User: The target is thioredoxin from Nocardia, and the binder is an 80-residue minibinder.
Target sequence: MSGTLKDVTGASFEREIERSERPVLVLFWAAWDGWAEYQAVLGEVVAGYRGKVDGCRINADEHADTAAKCGVRALPTLVLFDRGVWVAQKPGVRTKEQLIAFIDQHL
Starting binder sequence: GIKMKLTKEEFEKLAEVADEMHKKGRKFFYPPDYDPDTTKVMIDGELLEISGLVSVEITDDFFEITYKDKNGIKTFRQYN

A model of the two together, with the target as the first chain:
Amino acid sequence: MSGTLKDVTGASFEREIERSERPVLVLFWAAWDGWAEYQAVLGEVVAGYRGKVDGCRINADEHADTAAKCGVRALPTLVLFDRGVWVAQKPGVRTKEQLIAFIDQHL
Amino acid sequence: GIKMKLTKEEFEKLAEVADEMHKKGRKFFYPPDYDPDTTKVMIDGELLEISGLVSVEITDDFFEITYKDKNGIKTFRQYN
């Protein structure tokens, strides 16, 4: 039952990401990006980091101002925040191994 | 004629267009990977499928893109 990414909105961004005490991996997505299967993969990877890294997703169609403020131009895009500070981003789809490597280099 | 395929340089220019649009509070998103035959671009809630870029004009008053799709050359303009 792990593997589901929490939905975050512009209204909840401060609470869920900026005030987080842990790193948060954020997927910016839209239905038209064509990568729905990637969300499940990402959820599984994040589940392996329970207690260390949180994961969420933000629908950029609905929250475009939030996506833009985070520097997101292409969809899908992953952004890593650490205790509210933007650390890095990865546009496009990544393999499980690439996701794990990306997360681990920033722990 | 008019250039009918999106070049890699034009695709990479989308990042500059997105930055400028975002500074003006407007929505602009594109796919992460280059595809010379088609690229989906989201502008202010409108999804466009483009296969060629003719011109882009961004002013304080409007945004305009002239592009090619499967049906020919089109112009999309949004006022501020």
């Amino acid at each position: 039952m792990s593997g589901t990414l929490k939905d975050v909105t512009g209204a909840s961004f401060e609470r869920e990401i900026e005030r987080s005490e842990r790193p948060v991996l954020v997927l910016f997505w839209a239905a038209w990006d064509g990568w729905a299967e990637y969300q499940a993969v990402l959820g599984e990877v994040v589940a392996g980091y329970r207690g260390k890294v949180d994961g969420c997703r933000i629908n950029a169609d609905e929250h475009a101002d939030t996506a833009a403020k985070c520097g997101v131009r292409a969809l899908p895009t992953l952004v890593l925040f650490d205790r509210g500070v933007w650390v890095a981003q990865k546009p496009g789809v990544r393999t499980k191994e690439q996701l794990i490597a990306f997360i681990d280099q920033h722990l | 004629g008019i250039k009918m395929k999106l070049t890699k340089e034009e695709f990479e220019k989308l990042a500059e267009v997105a930055d400028e649009m975002h500074k003006k509070g407007r929505k602009f998103f594109y796919p992460p990977d280059y595809d010379p035959d088609t690229t989906k671009v989201m502008i202010d809630g409108e999804l466009l499928e483009i296969s060629g870029l003719v011109s882009v004009e961004i002013t304080d008053d409007f945004f305009e893109i002239t592009y090619k799709d499967k049906n020919g050359i089109k112009t999309f303009r949004q006022y501020n």
Every structure and every binding result discussed here is computed by a structure prediction model; none comes from an assay. The first mutant carries two mutations, A to I at position 18 and Y to F at position 30. What do the old residues touch, and what happens?

Reply: In the starting design, A18 sits on the binder's first helix and packs against the target's R73. Y30, on the first strand, packs on target R73 and A74, while its backbone hydrogen-bonds with the backbone of R73 and L75. With both mutations in place, the modelled interaction gets weaker, so the starting design remains the running best. The model settles on no reliable position for I18 or F30, so the contacts can't say why, or which mutation matters more.

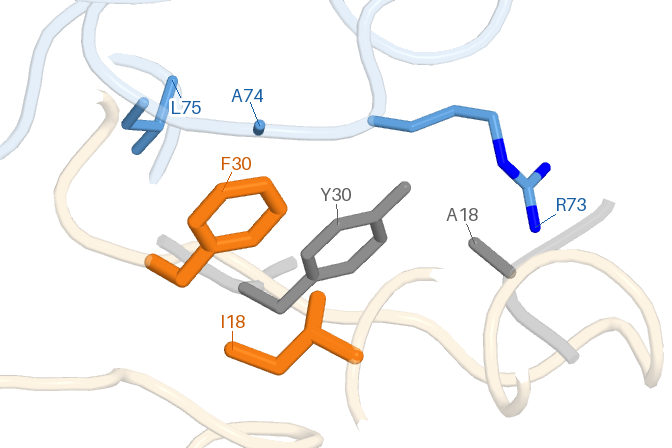
Y to F at position 30 and A to I at position 18, near target R73, A74 and L75; old side chains are gray, new ones orange and target residues blue. These views use one predicted model apiece and draw its polar contacts as dashes; some don't hold up in repeat predictions, and the text doesn't count them.

User: Now a single mutation, F to Y at position 29. What is F29 doing?

Reply: F29 is on the first strand and reaches more of the target than any of its neighbors: W32, A64, A67, V72, R73 and L75, a mostly nonpolar pocket. The mutant's modelled interaction gets weaker, and the running best is unchanged. Y29 has no trustworthy placement, so its new contacts are unknown. A plausible reason is that tyrosine's added hydroxyl is poorly suited to such nonpolar surroundings.

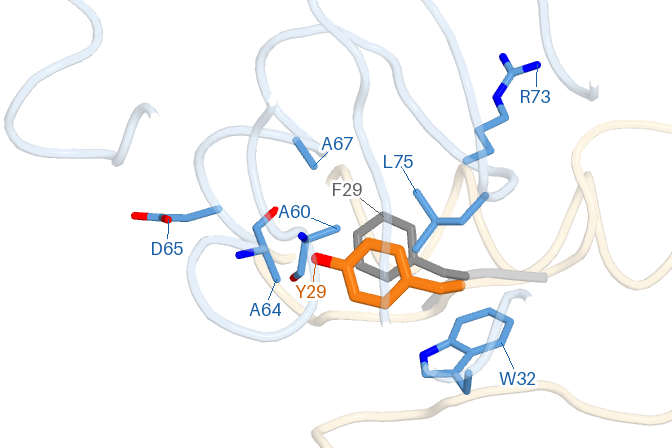
F to Y at position 29, laid onto the earlier design's pose, with target W32, A60, A64, D65, A67, R73 and L75.

User: Next, P to A at position 32 together with L to D at position 47.

Reply: P32 lies in the loop after the first strand and packs on target A74, L75, P76, P91 and G92. L47, on the third strand, packs on target W32. Here the modelled interaction gets stronger, and this mutant becomes the running best. A32 touches less, keeping only P91, but its backbone now hydrogen-bonds with that of L75. D47 leaves W32 and ends up near target D61, a like charge that should be unhelpful. The neighboring P31 also gains contact with W32. The gain may therefore owe more to A32 than to D47, though the pair is never separated here.

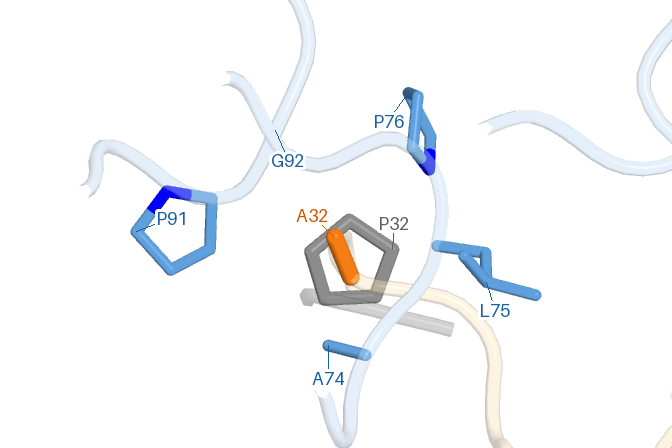
P to A at position 32, with target A74, L75, P76, P91 and G92.

User: From that design, A to S at position 18 and D back to L at position 47?

Reply: Before the change, A18 packs on target R73 and D47 sits close to target D61. Again the modelled interaction gets stronger, and the new mutant takes over as the running best. L47 is back against W32, while S18 makes only slight contact with R73 and the binder's H22 loses A68. Swapping an acid beside an acid for a nonpolar side chain against a tryptophan is the likelier source of the gain, but S18 can't be ruled out as a contributor.

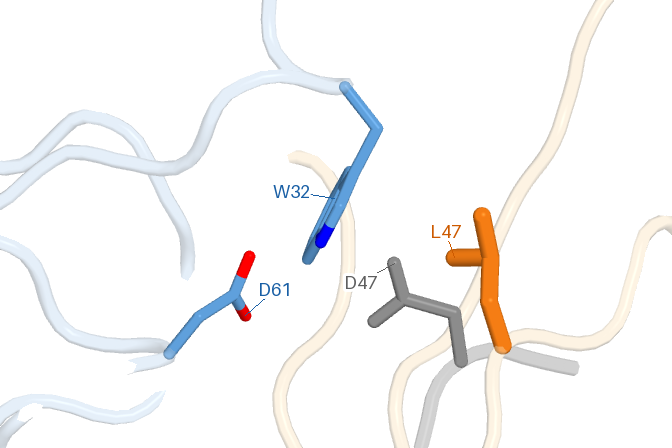
D to L at position 47, with target W32 and D61.

User: What if both positions become aromatic: S to Y at 18 and L to F at 47?

Reply: S18 only grazes target R73, and L47 packs on W32. The double mutant fares badly: the modelled interaction gets much weaker, and the running best stands. Y18 does pack on R73, and F47 still covers W32. Elsewhere, H22 loses R73 and K27 loses D65 and A68, while F29 picks up A60 and A32 picks up A74. One reading is that the bulky Y18 displaces its neighbors on the binder, but F47 may share the blame.

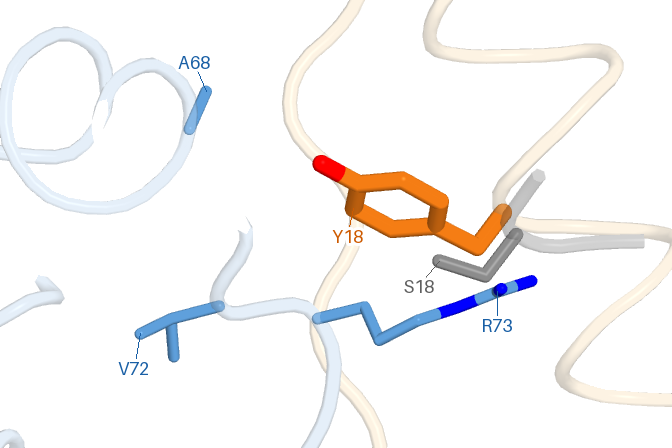
S to Y at position 18, with target A68, V72 and R73.

User: Then H to A at position 22, with D to S at position 33 of the binder?

Reply: H22, on the first helix, packs on target R73. The binder's D33, in the loop, forms a salt bridge with target R94. Losing both side chains makes the modelled interaction much weaker, and the running best is kept. A22 hardly reaches R73, and S33 has no lasting partner on the target. Serine carries no charge to pair with R94, which probably costs something, but the two losses can't be weighed separately.

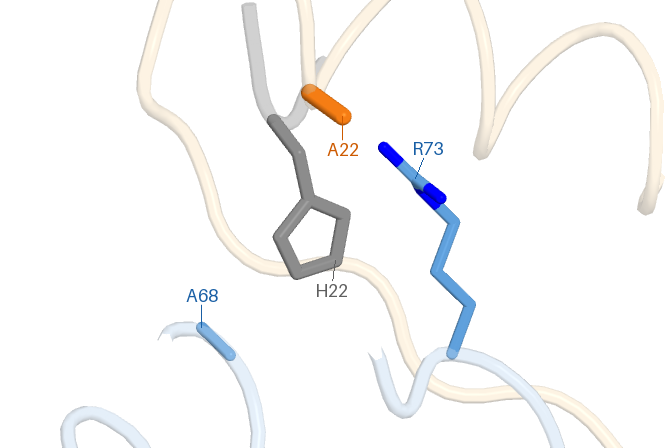
H to A at position 22, with target A68 and R73.

User: How about Y to G at position 30 and P to D at position 31?

Reply: Y30 has its backbone hydrogen bonds with R73 and L75 and its packing on R73 and A74; P31 packs on W32. The modelled interaction gets much weaker, leaving the running best in place. Neither new residue is placed with confidence. Glycine has no side chain to cover R73 or A74, which fits the drop, but D31 could be contributing as well.

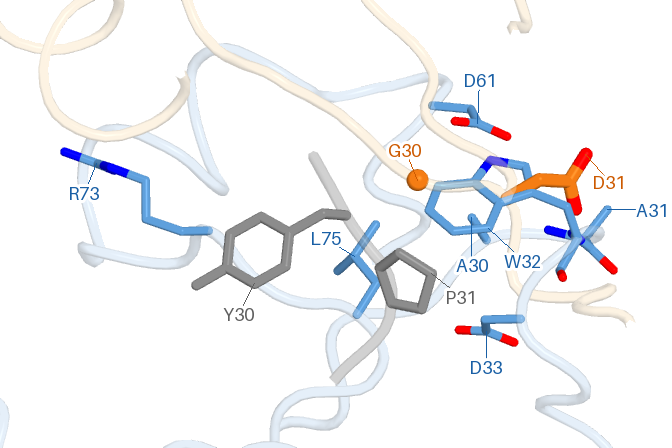
Y to G at position 30 and P to D at position 31, laid onto the earlier design's pose, with target A30, A31, W32, D33, D61, R73 and L75.

User: The next mutant has F to L at position 28 and K to Q at position 40.

Reply: F28 has only marginal contact with target R73, whereas K40, on the second strand, packs on W32. The result is a weaker modelled interaction, and no change to the running best. Yet L28 still just reaches R73, Q40 still packs on W32, and H22 even gains A68. The contacts don't explain this one.

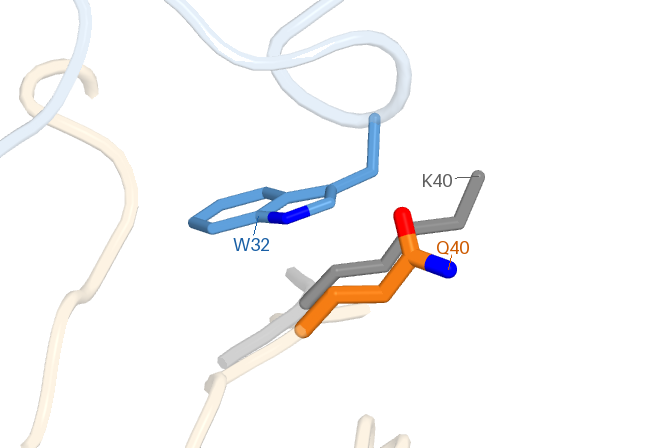
K to Q at position 40, with target W32.

User: And Y to K at position 30 with D to V at position 33?

Reply: Y30 packs on target R73 and A74 besides its backbone bonds, and the binder's D33 pairs with R94. The modelled interaction gets weaker, so the running best holds. K30 keeps the backbone hydrogen bonds and A74 but no longer packs on R73; V33 gives up the salt bridge and packs on W35. A32 gains A74 and P76, evidently not enough to compensate. A lysine facing an arginine puts like charges together, a likely part of the problem.

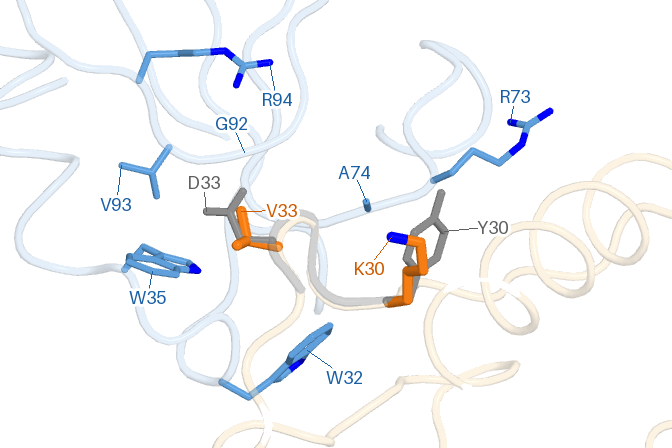
Y to K at position 30 and D to V at position 33, with target W32, W35, R73, A74, G92, V93 and R94.

User: Back to position 29, this time F to L alone.

Reply: F29 packs on target W32, A64, A67, R73 and L75 in the running best. Leucine costs a great deal: the modelled interaction gets much weaker, and F29 stays. L29 still meets W32, R73 and L75 and adds A60, but A64 and A67 are lost; A32 gains A74. The smaller, non-aromatic side chain probably fills this pocket less well.

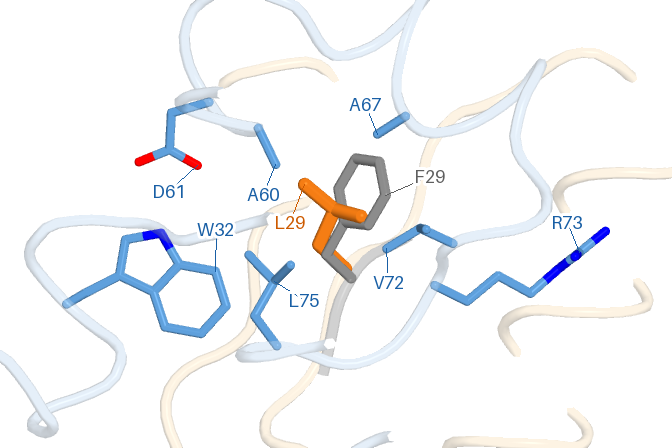
F to L at position 29, with target W32, A60, D61, A67, V72, R73 and L75.

User: What about K to L at position 27 and F to M at position 28?

Reply: K27, in the loop before the first strand, packs on target A64, D65 and A68 and forms a salt bridge with D65. F28 barely meets R73. This time the modelled interaction stays about the same, and the running best is not replaced. L27 retains A64 and D65 but loses A68 and the salt bridge, and M28 touches R73 as lightly as before. Leucine's nonpolar contact may offset the lost charge pairing, though M28 could be masking a small effect.

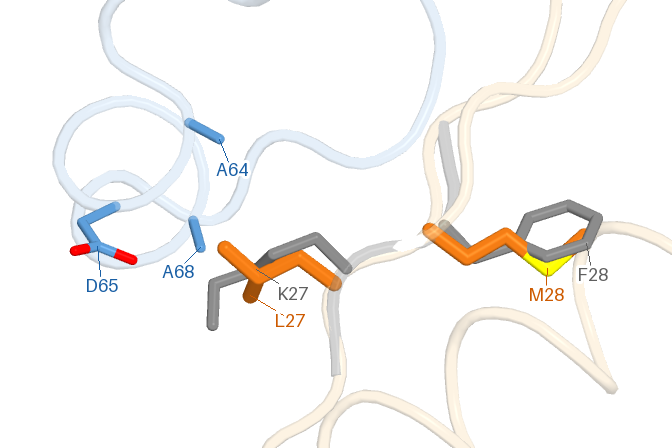
K to L at position 27 and F to M at position 28, with target A64, D65 and A68.

User: F to L at position 28 again, now with P to F at position 31?

Reply: F28 is the marginal one; P31 packs on target W32. The modelled interaction gets much weaker, and the running best survives. Neither L28 nor F31 has a dependable position, so the contacts give no reason. A large aromatic at 31 may simply not fit, but that is a guess.

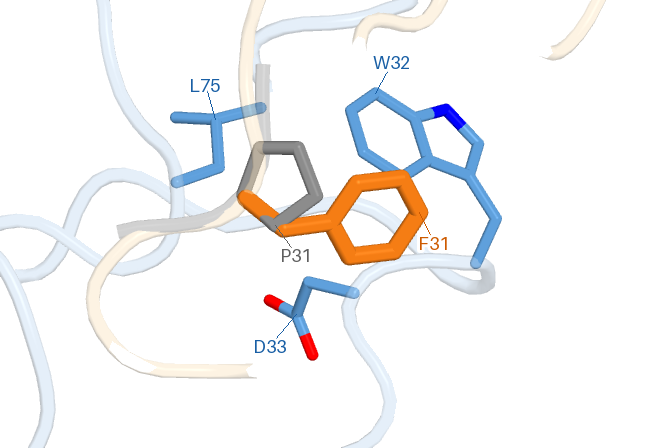
P to F at position 31, with target W32, D33 and L75.

User: Next, D to L at position 33 and L to I at position 47.

Reply: The binder's D33 holds its salt bridge with target R94, and L47 packs on W32. With both changed, the modelled interaction gets weaker, and the running best remains. L33 packs on W35 instead of pairing with R94, while I47 still covers W32. The lost charge pair is the clearer difference, though the altered shape at 47 may matter too.

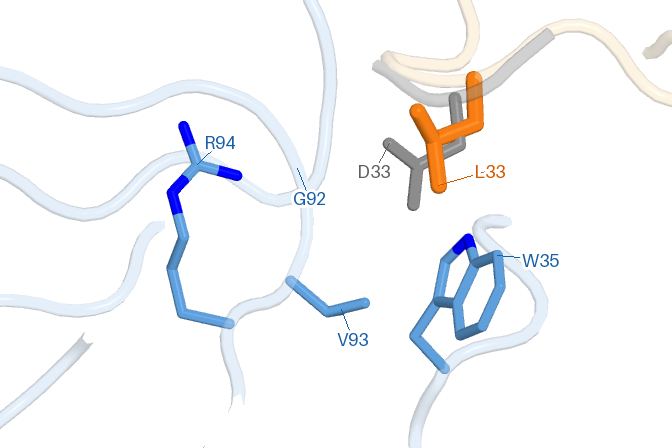
D to L at position 33, with target W35, G92, V93 and R94.

User: And Y to I at position 30 with L to Q at position 47?

Reply: Y30 packs on target R73 and A74, and L47 on W32. The modelled interaction gets much weaker, and the running best is untouched. I30 keeps its backbone hydrogen bonds and A74 but loses R73; Q47 still packs on W32. Either the missing aromatic or the polar Q47 could be responsible.

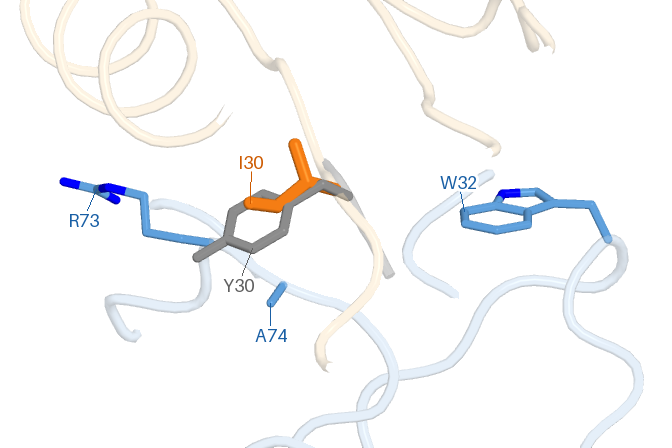
Y to I at position 30, with target W32, R73 and A74.

User: So what does Y to I at position 30 do alone?

Reply: The starting contacts are the same: packing on R73 and A74, plus backbone bonds with R73 and L75. On its own, the mutation still makes the modelled interaction much weaker, and the running best keeps Y30. Again only the R73 packing disappears. So this mutation is enough for a large predicted loss, probably because isoleucine lacks the flat aromatic ring that can lie against arginine.

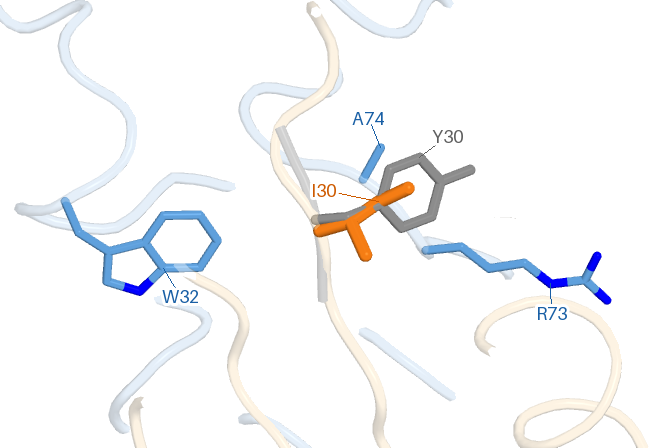
Y to I at position 30 as a single mutation, with target W32, R73 and A74.

User: Now P to N at position 31, also alone.

Reply: P31 packs on target W32. With asparagine there, the modelled interaction gets stronger, and this mutant is the new running best. N31 keeps W32 and adds the target's D33. Around it, S18 now packs on R73, H22 trades R73 for A68, and the K27 side chain swaps its D65 contacts for a hydrogen bond to the backbone of D61. A small, polar, uncharged side chain plausibly suits a spot between a tryptophan and an aspartate.

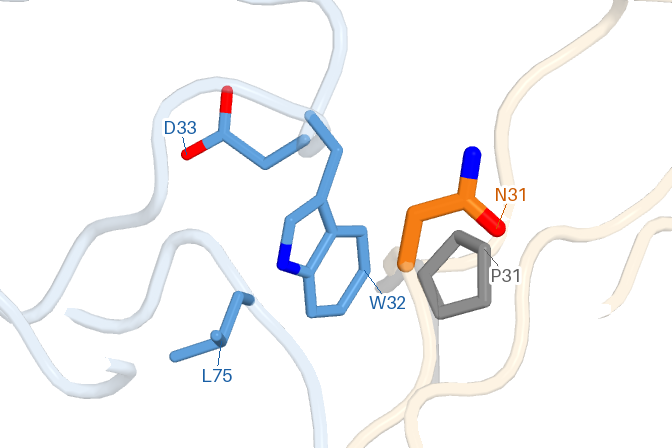
P to N at position 31, with target W32, D33 and L75.

User: From there, S to L at position 18 and Y to E at position 30?

Reply: S18 now packs on target R73, as does Y30, which also covers A74. The modelled interaction gets much weaker, and the running best is retained. Neither L18 nor E30 is placed reliably. Glutamate's charge is opposite to that of R73, yet any such attraction fails to make up for what is lost.

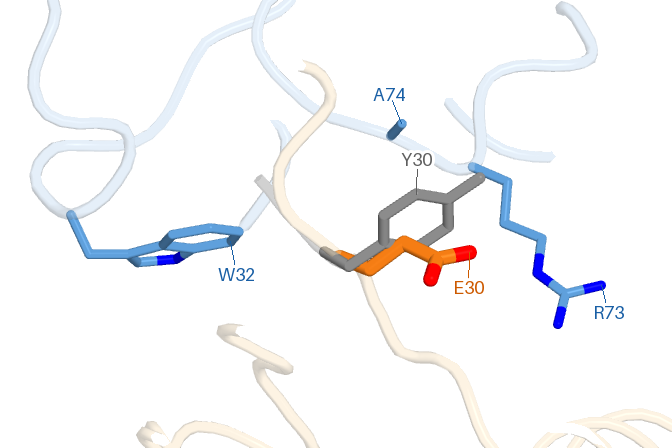
Y to E at position 30, with target W32, R73 and A74.

User: And L to K at position 47, with the acidic D61 nearby?

Reply: L47 packs on target W32. Despite the nearby acid, the modelled interaction gets much weaker, and the running best stays. K47 does form a salt bridge with D61 and still touches W32. But K27 loses its own salt bridge and hydrogen bond at D61, turning to D65 and A68, and F29 gains A68 while losing W32. The new lysine probably competes with K27 for the same acid.

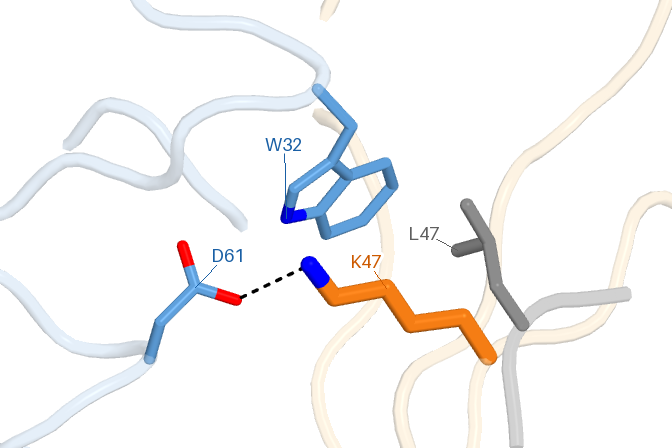
L to K at position 47, with target W32 and D61.

User: Which design is the overall best, then?

Reply: It is the mutant with N31. It differs from the start by S18, N31 and A32, and its modelled interaction is far stronger than the starting design's.
Best design sequence: GIKMKLTKEEFEKLAEVSDEMHKKGRKFFYNADYDPDTTKVMIDGELLEISGLVSVEITDDFFEITYKDKNGIKTFRQYN

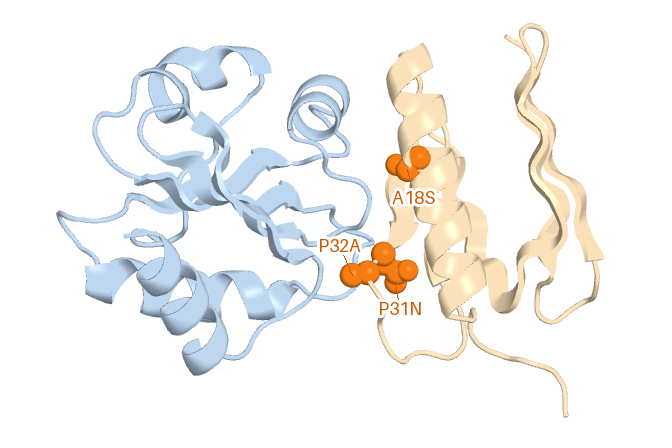
The whole complex, with the target pale blue, the binder pale orange and the side chains that differ from the start, at positions 18, 31 and 32, as orange spheres.

User: What does this target want from a binder?

Reply: The predictions favor an aromatic first strand. F29 fills the mostly nonpolar pocket around W32, A64, A67, V72, R73 and L75, and both tyrosine and leucine do worse there. Y30 lies against R73 and A74. Isoleucine alone is costly, and no mutant with another residue at 30 improves, even when the backbone hydrogen bonds survive.

Beside them, the predictions favor small residues. N31 helps on its own, while aspartate and phenylalanine at 31 appear only in weaker pairs. A32 arrives in a stronger pair, with a backbone hydrogen bond to L75. At position 18, serine is carried forward, whereas isoleucine, leucine and tyrosine all come in losing pairs, so bulk there looks risky but is not proven so.

Position 47 favors leucine against W32. Lysine clearly hurts; phenylalanine, isoleucine and glutamine are tested only in company.

For charge, D19 pairs with R73 and K27 with D61 in the best model, so a second lysine near D61 is best avoided. K27 may still be negotiable, since leucine there, paired with M28, changes little. Keeping H22, the binder's D33 and K40 is the cautious choice: every mutant altering them is weaker, but always alongside another mutation.